User: The target is a pyrophosphohydrolase from Laroyevirus: MRFIEYQDEVVQYDADAVPAEATDRPLWQAAIGLGATTGDVLNEVLAADARGGIDDVVGEDMVRSLGATLRQVSRIASILGVSLDEVAATDMTAMRDDVG
The starting minibinder is: HRYAALLRAALQFLEAFKDMKASPDAPEDLRDEIDREIERYIRIIDGLLDQLEAAGISDDEFDDEEREIIASARRVRAEYA

Predicted structure:
Amino acid sequence: MRFIEYQDEVVQYDADAVPAEATDRPLWQAAIGLGATTGDVLNEVLAADARGGIDDVVGEDMVRSLGATLRQVSRIASILGVSLDEVAATDMTAMRDDVG
Amino acid sequence: HRYAALLRAALQFLEAFKDMKASPDAPEDLRDEIDREIERYIRIIDGLLDQLEAAGISDDEFDDEEREIIASARRVRAEYA
């Protein structure tokens, strides 16, 4: 799946959402969601450390949390009117300027 | 050190959510979500401190910046106990 296809699917998913879950501040909501899904990743790192590594359970949870994080990034990008490809390209430029 | 890096990240997110809550522009319909995230990050910090303490790591293993991060995390736990 390409980023443009994924981003379109997230937009369609949100357009089909029940109106009672809608907000008039979608940027605030997506930013809060990004913090929430990042917190899930942090908890999963702690769980992996407690188990001595990433087992199948932690690995599945991590992939799910990464997907939810990507969904929030995609929502913010769409609100800004930029594609995920543009977001990635901007970061590639930043990494090159860091000589990294 | 790994614990200091995780605490730094958790403290940064906690502070961001506290700033969102304090904003006069904070949406009323998202107030509960912001509060829930503040509580989540306080619990993350508490759990990280528990693991750090259980590991028995000496303060000598942290540099000055890392010790300040840990001290900040301990103040958070004490404030929201």
């Amino acid at each position: 799946m390409r980023f443009i296809e994924y981003q379109d699917e997230v937009v369609q998913y949100d357009a089909d959402a029940v109106p009672a879950e809608a907000t008039d501040r979608p940027l605030w909501q997506a930013a809060i969601g990004l913090g929430a899904t990042t917190g899930d990743v942090l908890n999963e790192v702690l769980a992996a450390d407690a188990r001595g590594g990433i087992d199948d359970v932690v690995g599945e949870d991590m992939v799910r949390s990464l997907g939810a994080t990507l969904r929030q990034v995609s929502r913010i990008a769409s609100i800004l009117g930029v594609s995920l490809d543009e977001v990635a390209a901007t970061d590639m430029t930043a990494m090159r300027d860091d000589v990294g | 050190h790994r614990y200091a890096a995780l605490l730094r990240a958790a403290l940064q997110f906690l502070e961001a959510f506290k700033d969102m809550k304090a904003s006069p522009d904070a949406p009323e319909d998202l107030r509960d979500e912001i509060d829930r995230e503040i509580e989540r990050y306080i619990r993350i910090i508490d759990g990280l401190l528990d693991q750090l303490e259980a590991a028995g790591i000496s303060d000598d293993e942290f540099d000055d910046e890392e010790r300040e991060i840990i001290a900040s995390a301990r103040r958070v736990r004490a404030e929201y106990a």

Model: Every structure and effect on binding here is a computational prediction, not a measurement.

User: On the binder's second helix, Arg40 forms a salt bridge with target Asp40, and Gln51 grazes target Leu46. Could R40F with Q51R give a tighter hold?

Model: Yes, the predicted hold is tighter, and this variant becomes the baseline. Phe40 rests against target Ala36, Gly39 and Asp40. Arg51 meets target Leu46 and Ala50, hydrogen-bonding to the former's backbone, and binder Tyr3 gains a hydrogen bond to target Asp49. The small alanine and glycine may welcome a flat ring, though either substitution could be responsible.

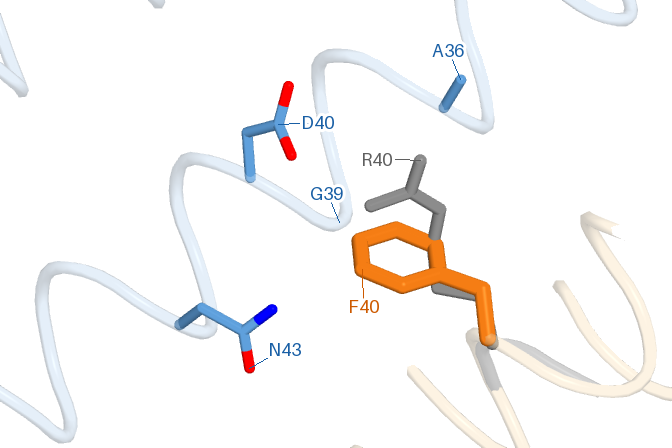
R40F beside target Ala36, Gly39 and Asp40, with the old side chain gray, the new one orange and target residues blue. Throughout, dashed lines are the polar contacts of just the one model drawn; some don't hold up in repeat predictions, and the text doesn't count them.

User: Ala10, on the binder's first helix, brushes target Leu42, while Arg51 contacts target Leu46 and Ala50. Does A10K with R51K bring stronger binding?

Model: No, predicted binding weakens sharply, and no reliable pose emerges. Lysine may be too long at position 10, or a poor stand-in for arginine's hydrogen bonding.

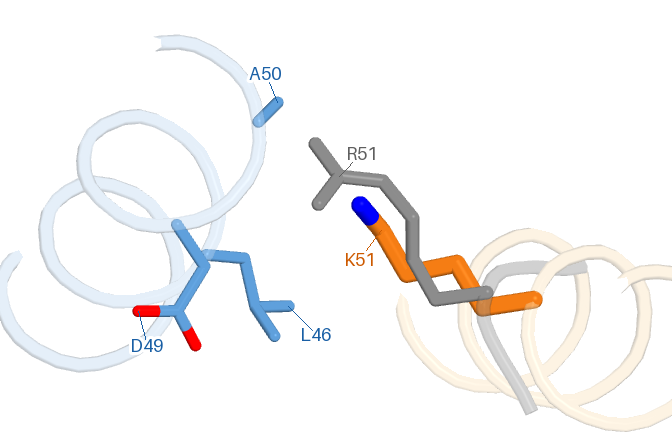
R51K near target Leu46, Asp49 and Ala50.

User: Binder Phe40 covers target Ala36, Gly39 and Asp40, and Tyr41 hydrogen-bonds to the backbone of target Gly35 and Gly39. Would the F40N and Y41R variant bind any differently?

Model: Yes, it is predicted to bind far more weakly, with no dependable placement. Flexible or polar side chains probably cover the flat glycine patch less well than two rings.

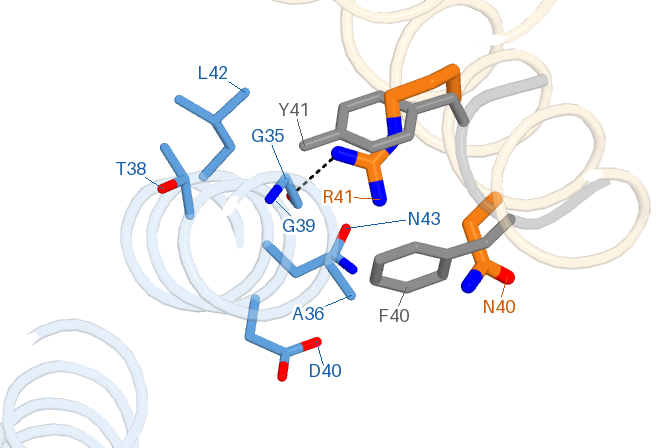
F40N and Y41R with target Gly35, Ala36 and Gly39.

User: Ala26 in the binder's loop touches target Trp28, and Leu30 on the second helix touches target Trp28, Gln29 and Ile32. How would A26Y with L30Y change the interaction?

Model: It would be expected to weaken greatly. The binder's position becomes uncertain; perhaps the tyrosines overcrowd the space around target Trp28.

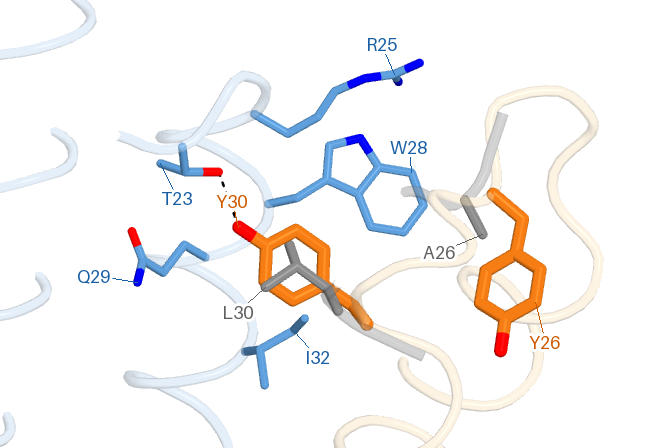
A26Y and L30Y around target Trp28, Gln29 and Ile32.

User: On the binder's second helix, Glu37 lies against target Ala36, and Arg51 against target Leu46 and Ala50. Is binding enhanced by E37V with R51L?

Model: No, computed binding is diminished. Val37 only skims target Ile32, Gly35 and Ala36, and Leu51 keeps target Leu46 without the hydrogen bond. Binder Phe40 and Tyr41 also lose some packing. Both replacements may lack the necessary reach.

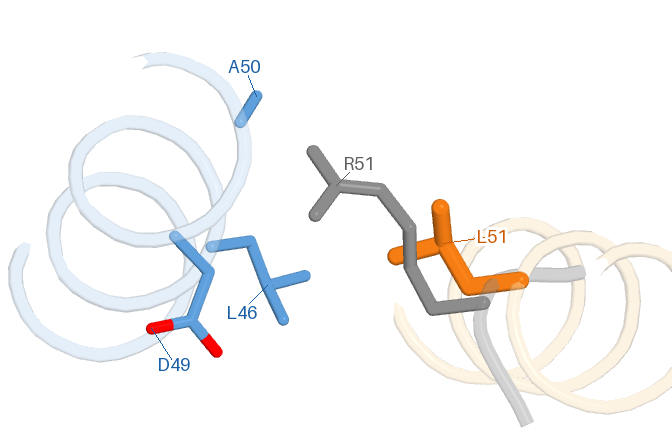
R51L beside target Leu46, Asp49 and Ala50.

User: On the same helix, Glu33 touches target Ile32, and Ile34 touches target Trp28 and Ile32. Could E33G with I34T tighten the hold?

Model: No, the modelled hold is much looser. Both new residues merely graze target Ile32. Threonine probably gives up hydrophobic packing, and glycine may also destabilize the helix.

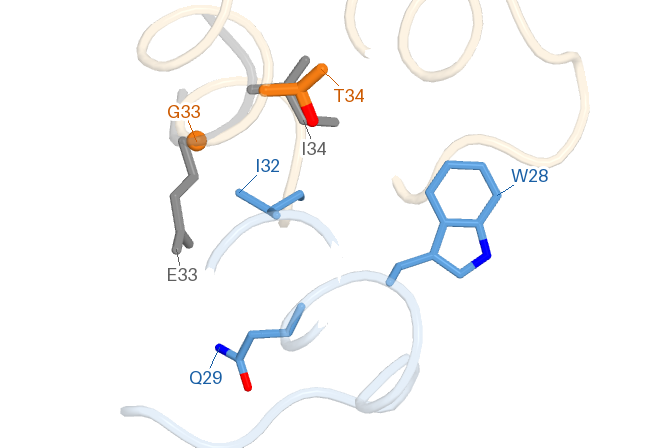
E33G and I34T near target Trp28 and Ile32.

User: Phe17 on the binder's first helix contacts target Ile32 and Gly35, while Tyr41 bonds to target Gly35 and Gly39. Does F17M with Y41H strengthen binding?

Model: No, predicted binding falls steeply, leaving no trustworthy pose. Methionine lacks the broad aromatic face, and histidine may be too short to reach the target backbone.

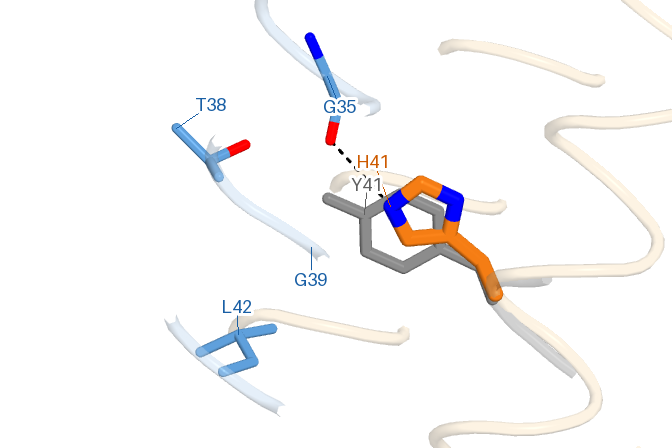
Y41H with target Gly35, Thr38 and Gly39.

User: Binder loop residue Asp25 brushes target Arg25 and Trp28, and second-helix Ile44 sits on target Gly39 and Asn43. Would D25S with I44M alter binding?

Model: Yes, it is predicted to be weaker. Ser25 grazes target Trp28, and Met44 shifts to target Leu42. Despite new contacts around the loop, binder Phe40 loses target Ala36 and Tyr41 loses packing against target Gly35, suggesting a poorer central fit.

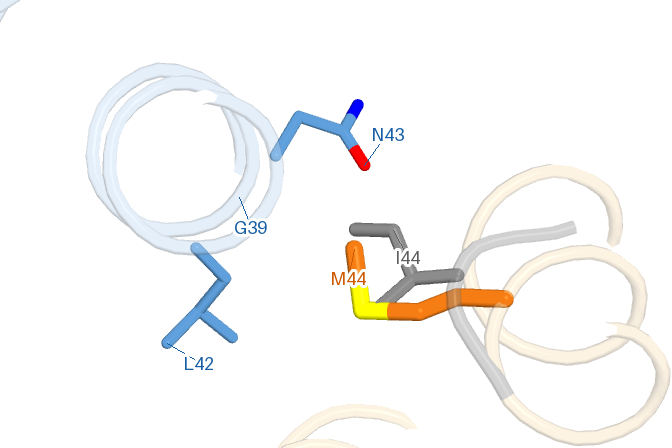
I44M beside target Gly39, Leu42 and Asn43.

User: Leu7 on the binder's first helix makes no lasting target contact, and Glu37 touches target Ala36. How would L7A with E37M change the interaction?

Model: It would strengthen it, by prediction, so this becomes the baseline. Ala7 also lacks steady contact, and Met37 keeps target Ala36. Binder Asp29 trades its hydrogen bond with target Thr23 for a salt bridge to target Arg25, which binder Leu30 now touches too, while Arg51 slips off target Leu46. A long nonpolar chain may suit Ala36 better than a charged one, but its contribution is not isolated.

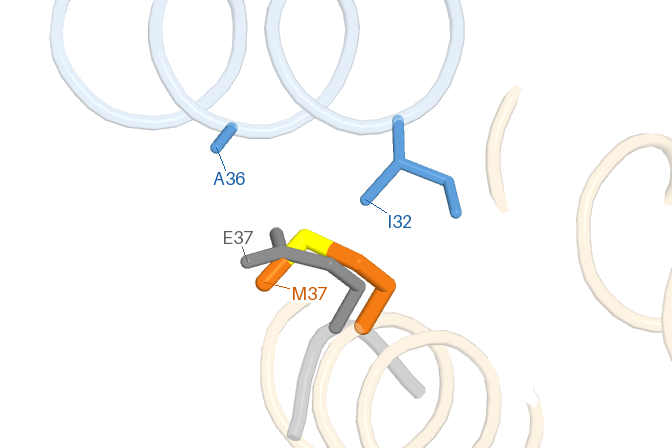
E37M near target Ile32 and Ala36.

User: Met20 on the binder's first helix meets target Trp28 and Ile32, and Phe40 covers target Ala36 and Gly39. Is binding enhanced by M20I with F40T?

Model: No, it is greatly diminished in the prediction, and the pose is unreliable. The shorter, beta-branched side chains may leave both patches poorly covered.

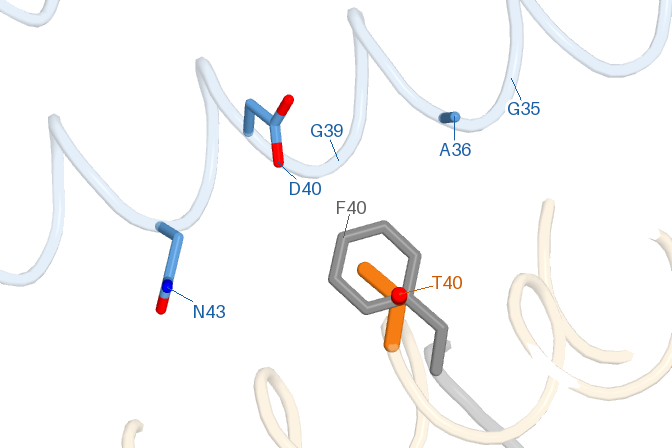
F40T with target Ala36, Gly39 and Asp40.

User: Binder Asp25 grazes target Trp28, while Arg51 now forms a salt bridge with target Asp49 and touches target Ala50. Could D25N with R51E give a tighter hold?

Model: No, a far looser hold is predicted, without a convincing placement. Repulsion between Glu51 and target Asp49 is a plausible cause.

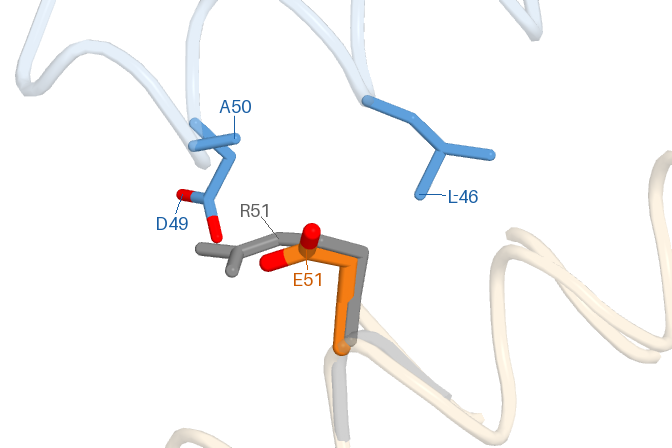
R51E near target Leu46, Asp49 and Ala50.

User: On the binder's second helix, Ile44 contacts target Gly39 and Asn43, and Leu48 contacts target Leu46. Does I44Y with L48E bring stronger binding?

Model: No, modelled binding weakens. Tyr44 reaches target Leu42, Asn43 and Leu46, hydrogen-bonding to the Leu42 backbone, but Glu48 hardly meets Leu46. Binder Tyr3, Leu6 and Asp29 lose interactions, although others form. Placing a charge beside that leucine may outweigh the gains.

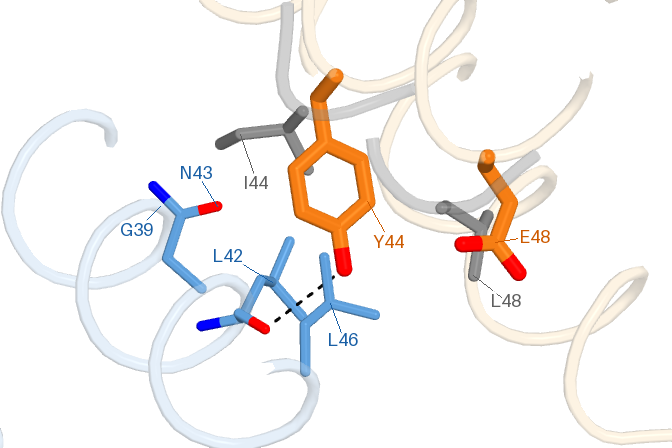
I44Y and L48E beside target Leu42, Asn43 and Leu46.

User: Binder Leu30 nestles among target Arg25, Trp28, Gln29 and Ile32, and Tyr41 lies on target Gly35 and Gly39. Would the L30F and Y41R variant bind differently?

Model: Yes, much more weakly by prediction, with no clear pose. As with the earlier substitutions here, a ring may crowd position 30, and arginine may fit the glycines poorly.

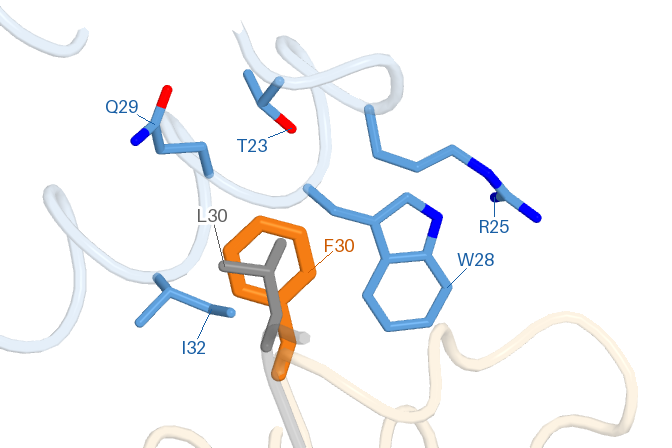
L30F among target Arg25, Trp28, Gln29 and Ile32.

User: Binder Phe17 touches target Ile32 and Gly35, and Phe40 touches target Ala36 and Gly39. How would F17N with F40L change the interaction?

Model: It is expected to weaken severely. The contacts cannot be placed with confidence, but losing both rings probably strips away much nonpolar packing.

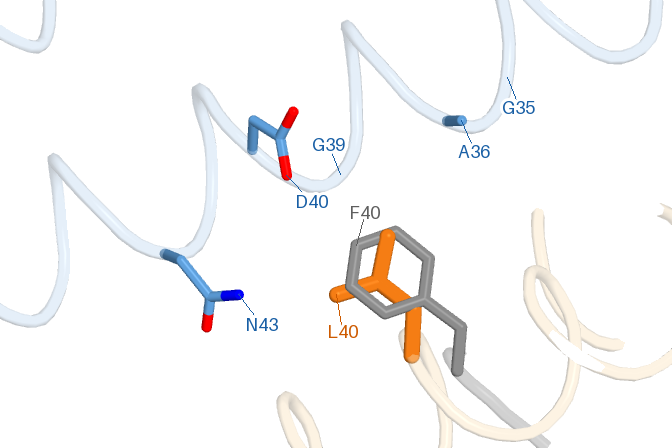
F40L with target Ala36, Gly39 and Asp40.

User: Arg2 on the binder's first helix forms a salt bridge with target Asp49, and loop Pro27 rests on target Arg25 and Trp28. Is binding enhanced by R2H with P27W?

Model: No, computed binding is much diminished, and the arrangement is uncertain. Histidine likely forfeits the salt bridge, while tryptophan may distort the loop.

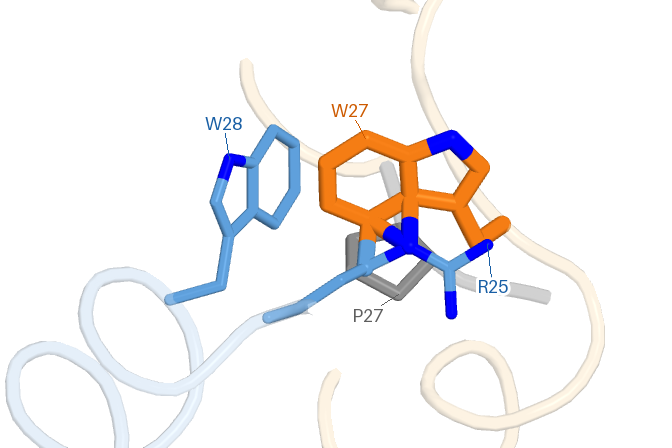
P27W beside target Arg25 and Trp28.

User: Binder Ala10 skims target Leu42, and Ile34 contacts target Trp28 and Ile32. Could A10S with I34T tighten the hold?

Model: No, the predicted hold is far looser. Ser10 still skims target Leu42, but Thr34 loses target Trp28 and scarcely reaches Ile32, and contacts near the loop rearrange. Both I34T variants fare badly, suggesting that isoleucine's packing matters, though neither tests it alone.

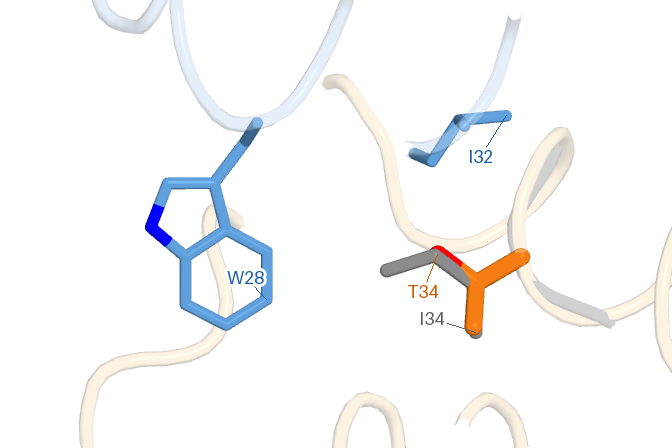
I34T near target Trp28 and Ile32.

User: On the binder's first helix, Ala10 brushes target Leu42, and Phe13 covers target Gly35 and Thr38. Does A10P with F13I strengthen binding?

Model: No, predicted binding weakens. Pro10 and Ile13 only graze target Leu42 and Thr38, respectively, and binder Leu6 loses target Val45. Proline may bend the helix, and isoleucine probably cannot span the ring's footprint.

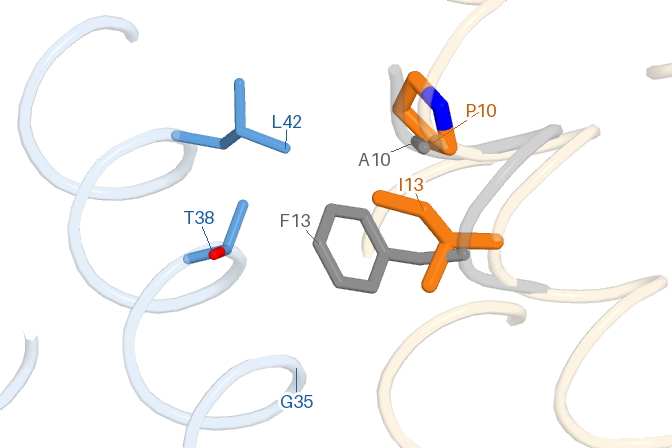
A10P and F13I with target Gly35, Thr38 and Leu42.

User: Leu11 on the same helix has no persistent target contact, while Tyr41 hydrogen-bonds to target Gly35 and Gly39. Would L11Q with Y41F alter binding?

Model: Yes, it is computed to be weaker. Phe41 still covers both glycines, and binder Ile44 gains target Leu42, but the backbone hydrogen bonds vanish. That points to the tyrosine hydroxyl, although Gln11 could affect the binder's fold.

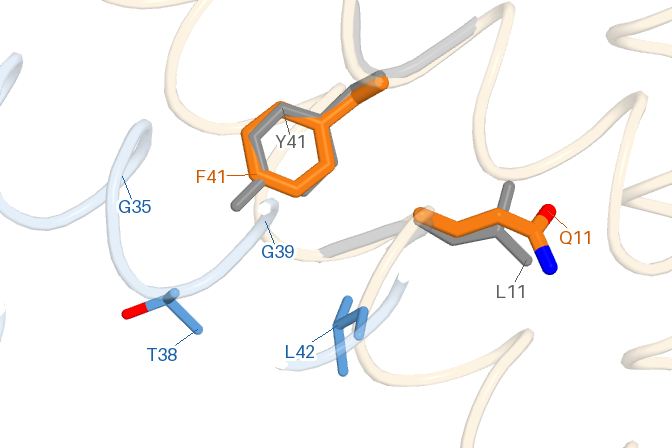
L11Q and Y41F with target Gly35, Gly39 and Leu42.

User: Leu6 on the binder's first helix touches target Val45 and Leu46, and binder Leu48 also meets Leu46. How would L6M with L48I change the interaction?

Model: It is predicted to strengthen, and both substitutions are kept. Met6 spans target Leu42, Val45 and Leu46, while Ile48 retains Leu46. Binder Ile44 adds target Leu42, and Arg51 regains target Leu46. Together, the substitutions may fit this hydrophobic patch more closely.

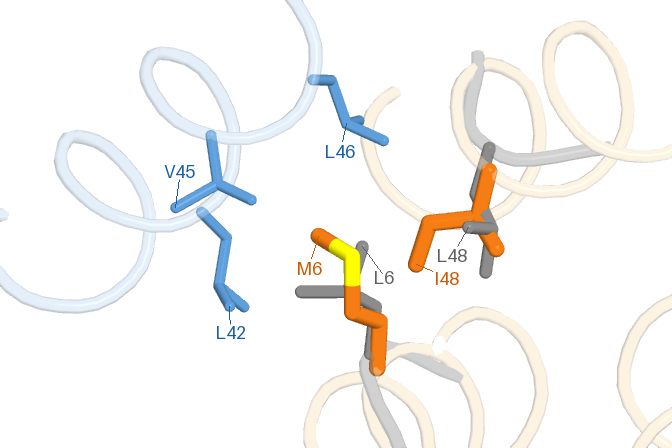
L6M and L48I beside target Leu42, Val45 and Leu46.

User: Which design is best overall?

Model: The variant carrying L6M, L7A, E37M, R40F, L48I and Q51R has a confidently modelled interface and is predicted to bind far better than the start: HRYAAMARAALQFLEAFKDMKASPDAPEDLRDEIDRMIEFYIRIIDGILDRLEAAGISDDEFDDEEREIIASARRVRAEYA

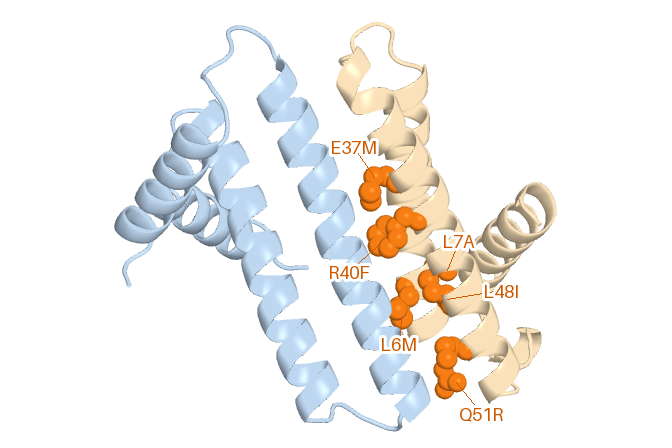
The final complex, with the target pale blue, the binder pale orange and side chains that differ from the start as orange spheres.

User: What does this target want from a binder?

Model: The predictions favor nonpolar coverage of its helical face, with complementary charges at the ends. In the middle, binder Phe13, Phe17, Phe40 and Tyr41 lay rings over target Gly35, Ala36 and Gly39, with the tyrosine hydroxyl bonding to the backbone and Met37 alongside.

On one side, target Trp28 and Ile32 suit aliphatic binder residues Met20, Leu30 and Ile34, beside compact Ala26 and Pro27. On the other, target Leu42, Val45 and Leu46 suit binder Met6, Ile44 and Ile48. Binder Asp29 pairs with target Arg25, while binder Arg2, Tyr3 and Arg51 engage target Asp49.

Because the substitutions come in pairs, individual preferences remain inferences. The predictions disfavor removing the central rings or the Tyr41 hydroxyl, adding bulky rings around the loop, putting polar residues at binder positions 34 or 48, replacing Arg51, and introducing glycine or proline into the helices.